# Tuning a nanobody against a putative DNA glycosylase

The starting design is a 115-residue nanobody, modelled against a putative 3-methyladenine DNA glycosylase from Myxococcia.

Target: MQPSILQQDFYAQPALVVARELLGAVLVSRLDCGEVMRARIVQTEAYHQHDRACHAFGGRKTKRNAVLFEAGGVAYVYFVYGMHWMFNVVTGDCGTAEAVLIRAVVPVDGATTIARNRGFTSANPAPAVPERWLDGPAKLAQGLGLSGRHNGLVLDGSAAVWLQVGAPVADDRVRTGPRIGVDYAGADALLPWRFWLA

Starting nanobody: QVQLVESGGGLVQAGGSLRLSCAASGFEDDEYDVAWYRQAPGKEREWVAAIDEFKDSTKYADSVKGRFTISRDNAKNTVYLQMNSLKPEDTAVYYCYVNDDDDYWGQGTQVTVSA

Computed backbone of the complex, before any changes:
Amino acid sequence: MQPSILQQDFYAQPALVVARELLGAVLVSRLDCGEVMRARIVQTEAYHQHDRACHAFGGRKTKRNAVLFEAGGVAYVYFVYGMHWMFNVVTGDCGTAEAVLIRAVVPVDGATTIARNRGFTSANPAPAVPERWLDGPAKLAQGLGLSGRHNGLVLDGSAAVWLQVGAPVADDRVRTGPRIGVDYAGADALLPWRFWLA
Amino acid sequence: QVQLVESGGGLVQAGGSLRLSCAASGFEDDEYDVAWYRQAPGKEREWVAAIDEFKDSTKYADSVKGRFTISRDNAKNTVYLQMNSLKPEDTAVYYCYVNDDDDYWGQGTQVTVSA
Repeated sequence: MQPSILQQDFYAQPALVVARELLGAVLVSRLDCGEVMRARIVQTEAYHQHDRACHAFGGRKTKRNAVLFEAGGVAYVYFVYGMHWMFNVVTGDCGTAEAVLIRAVVPVDGATTIARNRGFTSANPAPAVPERWLDGPAKLAQGLGLSGRHNGLVLDGSAAVWLQVGAPVADDRVRTGPRIGVDYAGADALLPWRFWLA
Repeated sequence: QVQLVESGGGLVQAGGSLRLSCAASGFEDDEYDVAWYRQAPGKEREWVAAIDEFKDSTKYADSVKGRFTISRDNAKNTVYLQMNSLKPEDTAVYYCYVNDDDDYWGQGTQVTVSA
């Protein structure tokens, strides 16, 4: 059987549902040269326009965040602190800004390409355990070659990035808690909108 | 026609202070991060500090934490780097940087810290 690619009807669901359901799914990235990398998602965070941590809080639309207002099933990729790309999946209906940040993944295929993209050398060697290669949002964007050129791409398999159905994840394996790095959001920083595999 | 113009560099004795400015123009909106990088002779350009407009938050490299402060004056569309307790190791060309669909770098301002 061919692996199923997640389609628009999956992404039309609320960000909280998608964030949970993306655990165990496979993020796929294809370079222009044809090399393909696959990584299993192990940590996500949800964001919604009514949440002070979201770029679109209060429905505010800017040049940076305009992709968030599209119908679910597109990538939202943005640059932070002048250093790092963050890869998100837009969810929900057109006109409502909500998304899922992919925080950590584990390599499945393309380890040589991933290691090259991460810039591992004899002076900066790869961690012995590949699970540590992509265990943060900046690391996984770098390792999978994800950047601003992926912003707004449709995730249906027609472009250079998409997500595939993964093995089911039992509810007792799922942990929830506050999101990381959102203290500026006041009380909303306490929302249990981060999901990960224990 | 995006432009970033740095100023405020110079020669200062160790322990002294300088304030760098980055004046930005030509951007479509004001929601962009500004970062400072520096490059010492014979070394690669390194990230120093950044300010995130949306979060109203700042981040610093460990080597400057507690000594440098980044801030923004939105009325002047200018970002500042206040550098206190300067050390000879801080000697470098300092660049401001913005990514807004493309990479924008200033031309740099020299900071020299004498022993």

Acidic residues in the nanobody's CDR1 and CDR3 loops face the target's Arg60 and Lys63. CDR2 lies against target His55, Tyr81 and Tyr184, while CDR3 and the framework meet the stretch from Phe79 to Met83. Numbering is sequential along each chain, not by an antibody scheme.

All structures and binding changes here are computed, not measured. Each step is compared with the working design, the best so far.

## Aromatic contacts in CDR2 and CDR3

Step 1 is Phe54Glu. This CDR2 ring rests on target Ala53, Cys54, His55 and Tyr184. Does the nanobody bind better or worse?

Prediction: worse, apparently. Glutamate only grazes target His55 and Arg64, and its charge probably cannot replace the ring's broad packing.

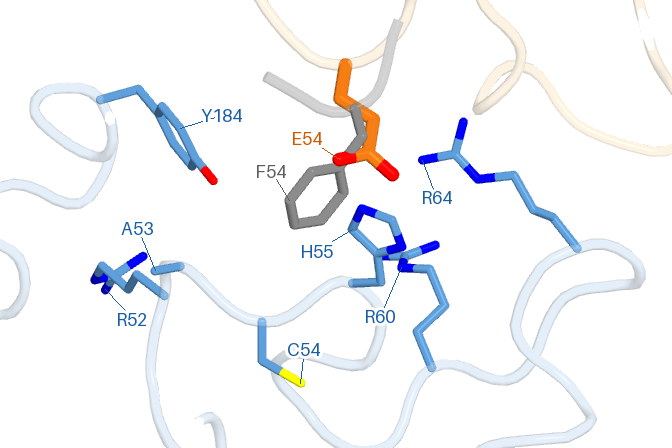
Phe54Glu near target His55, Arg64 and Tyr184, with the old side chain gray, the new one orange and target residues blue. The close-ups each come from a single predicted structure, whose polar contacts are dashed; some don't hold up in repeat predictions, and the text doesn't count them.

Step 2 is Tyr97Arg, in CDR3, where tyrosine packs against target Phe79 and Gly82. Is there a binding penalty?

Prediction: yes, a penalty. Arginine still meets Phe79 and hydrogen-bonds to the Gly82 backbone, but a flexible, charged chain likely covers this patch less well.

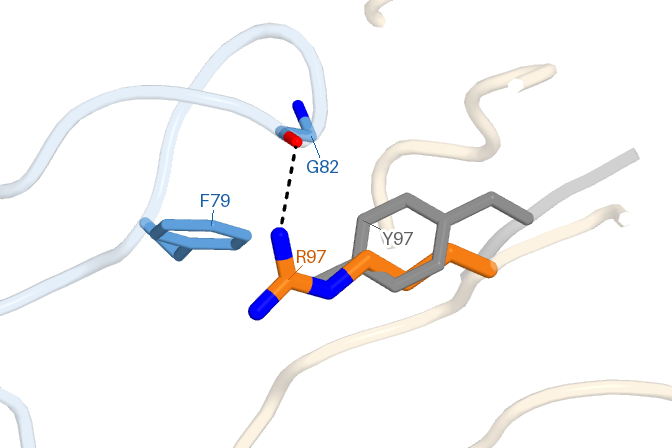
Tyr97Arg beside target Phe79 and Gly82.

## Acidic side chains and their neighbours

Step 3 is Glu31Asp + Asp52Met. In CDR1, Glu31 forms a salt bridge with target Arg60 and a hydrogen bond with Thr62; in CDR2, Asp52 touches target Tyr81. Is this a stronger or weaker candidate?

Prediction: much stronger, and it becomes the working design. Asp31 keeps the Thr62 bond and pairs with target Arg64, as the nanobody's Asp33 now does too. Met52 packs on target Val80 and Tyr81, plausibly suiting them better than a charge does. Either substitution, or both, could account for the gain.

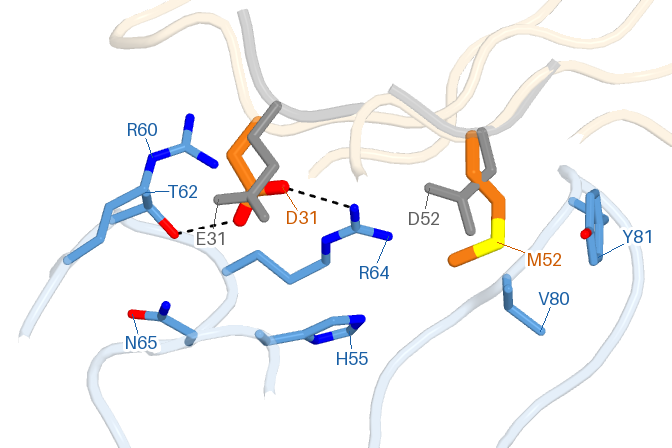
Glu31Asp + Asp52Met with target Arg60, Thr62, Arg64, Val80 and Tyr81.

Step 4 is Asp100Phe, replacing a CDR3 residue that pairs with target Lys63. Does the nanobody hold on any differently?

Prediction: not really, so Asp100 stays. Phenylalanine leans on the lysine, and that packing may offset the lost salt bridge.

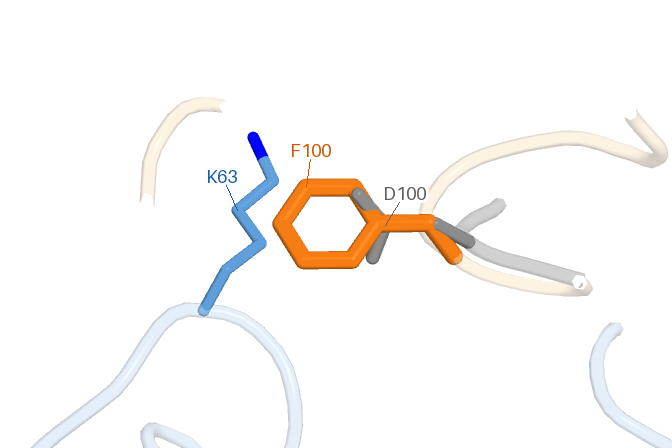
Asp100Phe beside target Lys63.

Step 5 is Glu53Leu + Tyr97Asp. CDR2's Glu53 pairs with target Arg60, and Tyr97 covers target Phe79 and Gly82. How does affinity compare?

Prediction: lower. Neither replacement keeps a steady contact, and the nanobody's Phe54 and Asp101 lose touch with target Tyr184 and Lys63, respectively. Lost packing and lost charge pairing may both contribute.

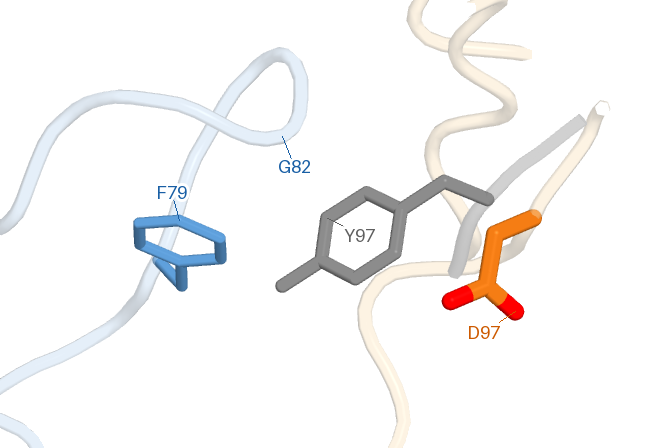
Tyr97Asp beside target Phe79 and Gly82.

## Around the target's Phe79 and Tyr81

Step 6 is Phe54Tyr + Ser57Pro + Asn99Lys. Phe54 lies along target residues 52 to 55 and Tyr184, CDR2's Ser57 hydrogen-bonds to target Tyr81, and CDR3's Asn99 touches target Phe79. What is the net effect on binding?

Prediction: a gain, and all three are carried forward. On the target, Tyr54 packs against and hydrogen-bonds to His55, Pro57 meets Tyr184, and Lys99 spans Phe79 and Trp85. More contact with these rings may explain the shared improvement.

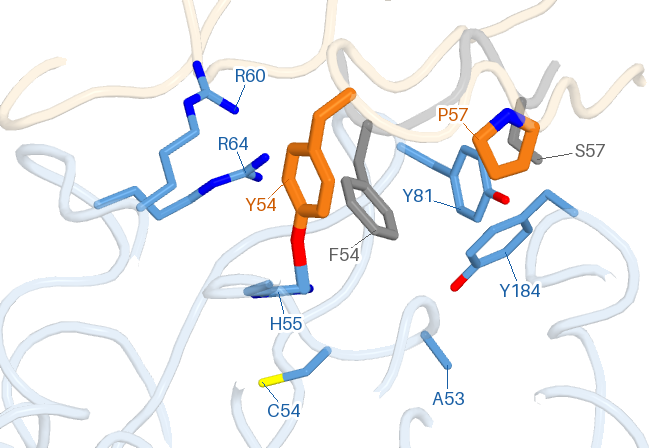
Phe54Tyr + Ser57Pro near target His55, Tyr81 and Tyr184.

Step 7 is Tyr97Ser, exchanging the ring on target Phe79 and Gly82 for a small polar group. Is binding better or worse?

Prediction: far worse. Serine makes no lasting contact, and the nanobody's Asp33 and Met52 both slip off target Val80. Asp33 also loses its bond to the target's Tyr81 backbone, suggesting that Tyr97 steadies the surrounding interface.

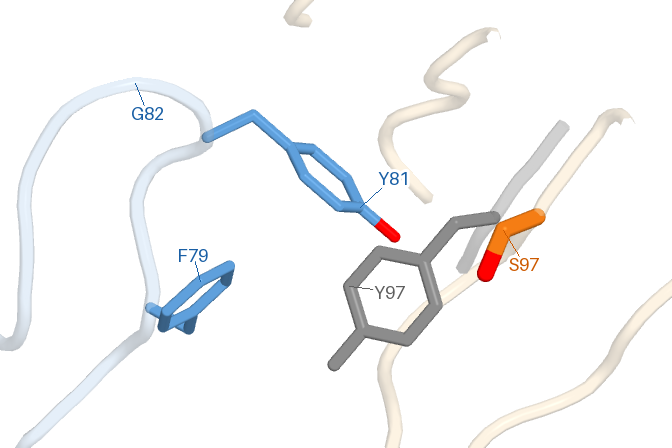
Tyr97Ser near target Phe79, Tyr81 and Gly82.

Step 8 is Asp33Ala. This CDR1 aspartate pairs with target Arg64, packs on Val80 and Tyr81, and hydrogen-bonds to the Tyr81 backbone. Does the substitution cost anything?

Prediction: yes, a great deal. The complex can no longer be modelled with confidence. Alanine offers neither polar interaction, so an anchor has probably gone.

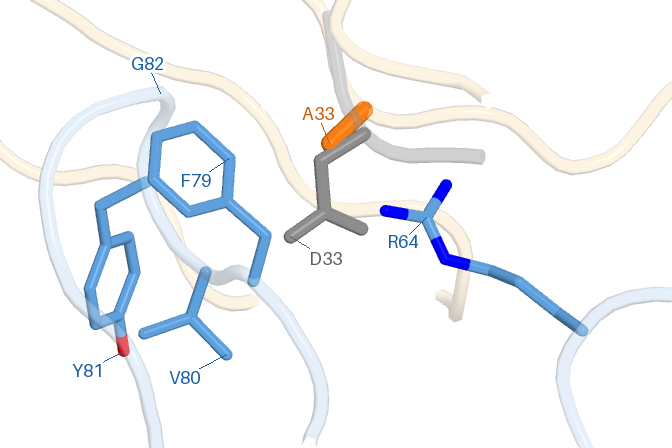
Asp33Ala near target Arg64, Val80 and Tyr81.

Step 9 is Asp33Val + Thr58Tyr. Asp33 links target Arg64 and Tyr81, while CDR2's Thr58 just brushes that tyrosine. Stronger candidate or weaker?

Prediction: much weaker, again with no reliable binding position. Valine is close to aspartate in size but nonpolar, which hints that the carboxylate matters, though Tyr58 may contribute to the loss.

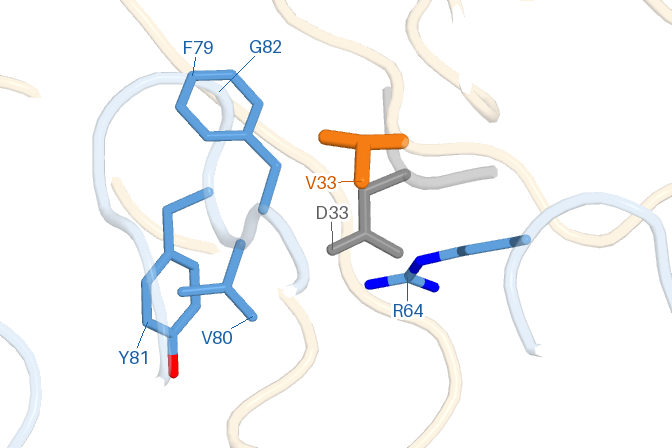
Asp33Val near target Arg64, Val80 and Tyr81.

## The CDR2 edge and adjoining loops

Step 10 is Tyr54Asp + Asp100Asn + Asp101Ser. Tyr54 engages target His55, and both CDR3 aspartates pair with target Lys63. Does the grip change?

Prediction: yes, it loosens. Asp54 and Asn100 find no steady partner, and Ser101 scarcely reaches Lys63. Losing the ring echoes step 1, but the missing salt bridges could also be responsible.

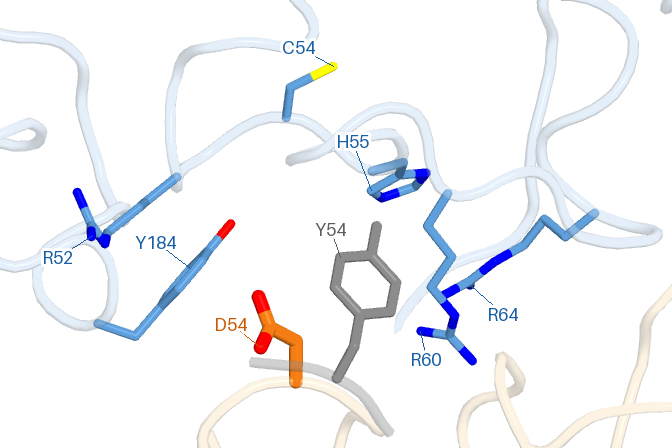
Tyr54Asp near target His55, Arg60 and Tyr184.

Step 11 is Lys55Leu, at a CDR2 position resting on target Tyr184. How does affinity compare?

Prediction: higher, and Leu55 joins the working design. Leucine keeps that contact, probably offering the ring a better nonpolar surface. The nanobody's Met52 now also reaches target His55 and Tyr184, and its Glu28 pairs with target Lys63.

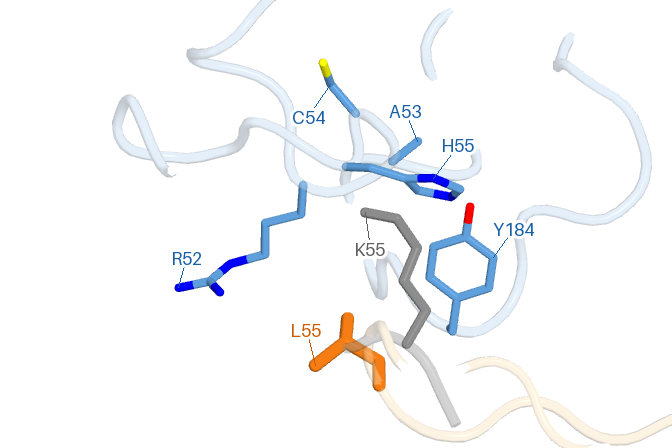
Lys55Leu near target His55 and Tyr184.

Step 12 is Tyr32Leu, in CDR1, where tyrosine only skims target Arg64. What is the net effect?

Prediction: essentially none, so Tyr32 stays. Leucine makes no steady contact. The nanobody's Asp31 gains a salt bridge to target Arg60 as Glu53 loses one, and such trades may cancel.

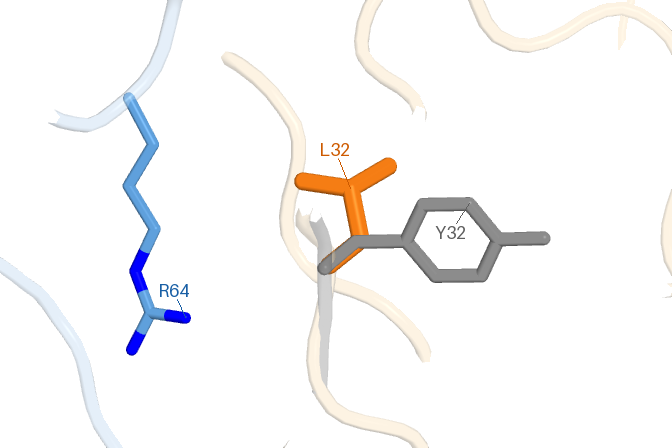
Tyr32Leu beside target Arg64.

Step 13 is Pro57Ile, replacing another CDR2 contact with target Tyr184. Better binding or worse?

Prediction: neither, so Pro57 remains. Isoleucine packs on the same ring, although the nanobody's Met52 leaves it. Either nonpolar residue seems adequate here.

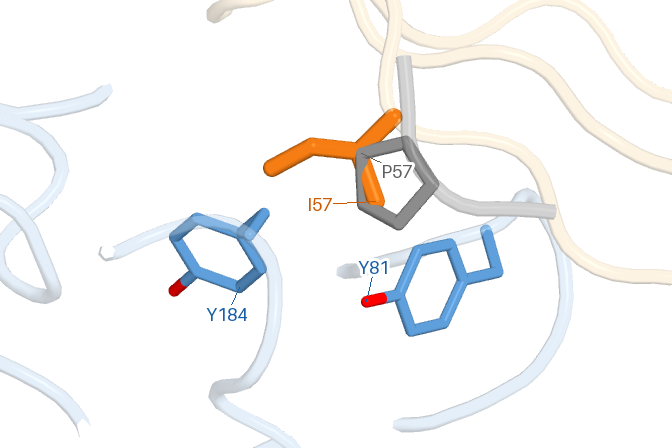
Pro57Ile near target Tyr81 and Tyr184.

## Across the three loops

Step 14 is Glu53Trp + Pro57Thr + Tyr97His. The outgoing residues contact target Arg60, Tyr184, and Phe79 with Gly82, respectively. Any binding penalty?

Prediction: yes, a large one. Trp53 settles on target His55 and Thr62, Thr57 meets target Tyr81, and His97 hardly reaches its patch. The nanobody's Asp33 loses its salt bridge and packing, a likely cost that cannot be pinned on one substitution.

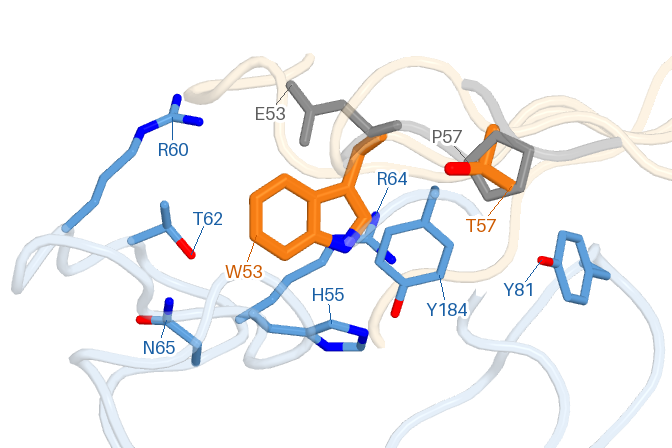
Glu53Trp + Pro57Thr near target His55, Arg60, Thr62, Tyr81 and Tyr184.

Step 15 is Tyr32Phe + Tyr97Trp. Tyr32 grazes target Arg64, and Tyr97 sits on target Phe79 and Gly82. Is this candidate stronger or weaker?

Prediction: far weaker. Both new rings keep those contacts, though the nanobody's Asp33 loses target Val80. Tryptophan may be too bulky, but it is not tried alone, and the contacts do not explain so large a drop.

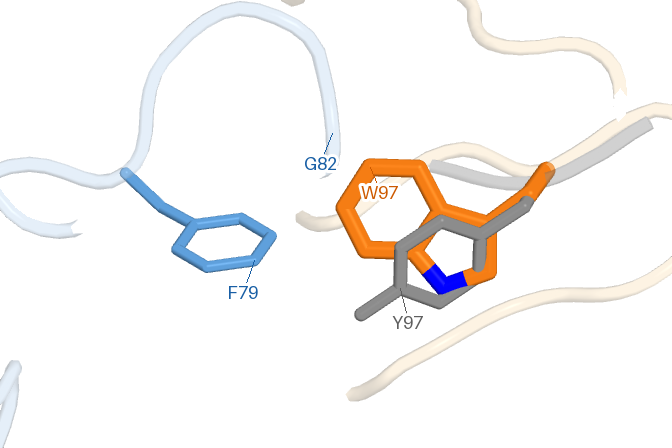
Tyr97Trp beside target Phe79 and Gly82.

## What this target wants

The best design comes from step 11 and is predicted to bind far better than the start. It carries Glu31Asp + Asp52Met + Phe54Tyr + Lys55Leu + Ser57Pro + Asn99Lys.

Final nanobody: QVQLVESGGGLVQAGGSLRLSCAASGFEDDDYDVAWYRQAPGKEREWVAAIMEYLDPTKYADSVKGRFTISRDNAKNTVYLQMNSLKPEDTAVYYCYVKDDDDYWGQGTQVTVSA

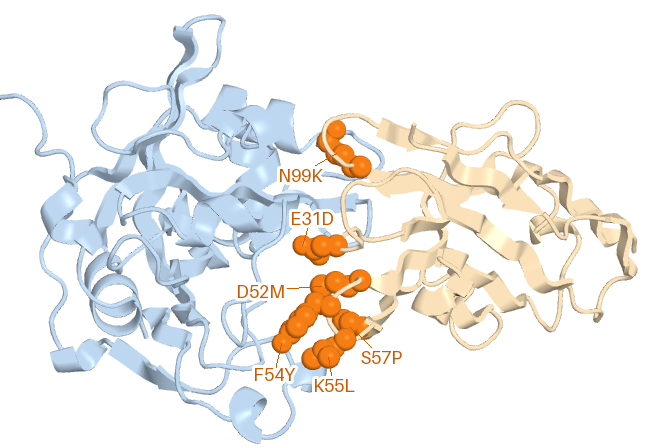
The final complex, with the target pale blue, the nanobody pale orange and its changed side chains as orange spheres.

The predictions favor two nanobody anchors: Asp33, joining target Arg64 to the Tyr81 backbone, and Tyr97, covering target Phe79 and Gly82. In CDR2, they favor an aromatic ring at 54 against target His55 and nonpolar side chains at 52, 55 and 57 around target Tyr81 and Tyr184. Only Leu55 shows its benefit alone; Asp31, Met52, Tyr54, Pro57 and Lys99 arrive in groups.

Acidic nanobody residues complement the target's Arg60, Lys63 and Arg64, although position 100 tolerates phenylalanine, and position 32 accepts leucine. The predictions argue against an acid at 54, a small nonpolar residue at 33, and every replacement tried for Tyr97.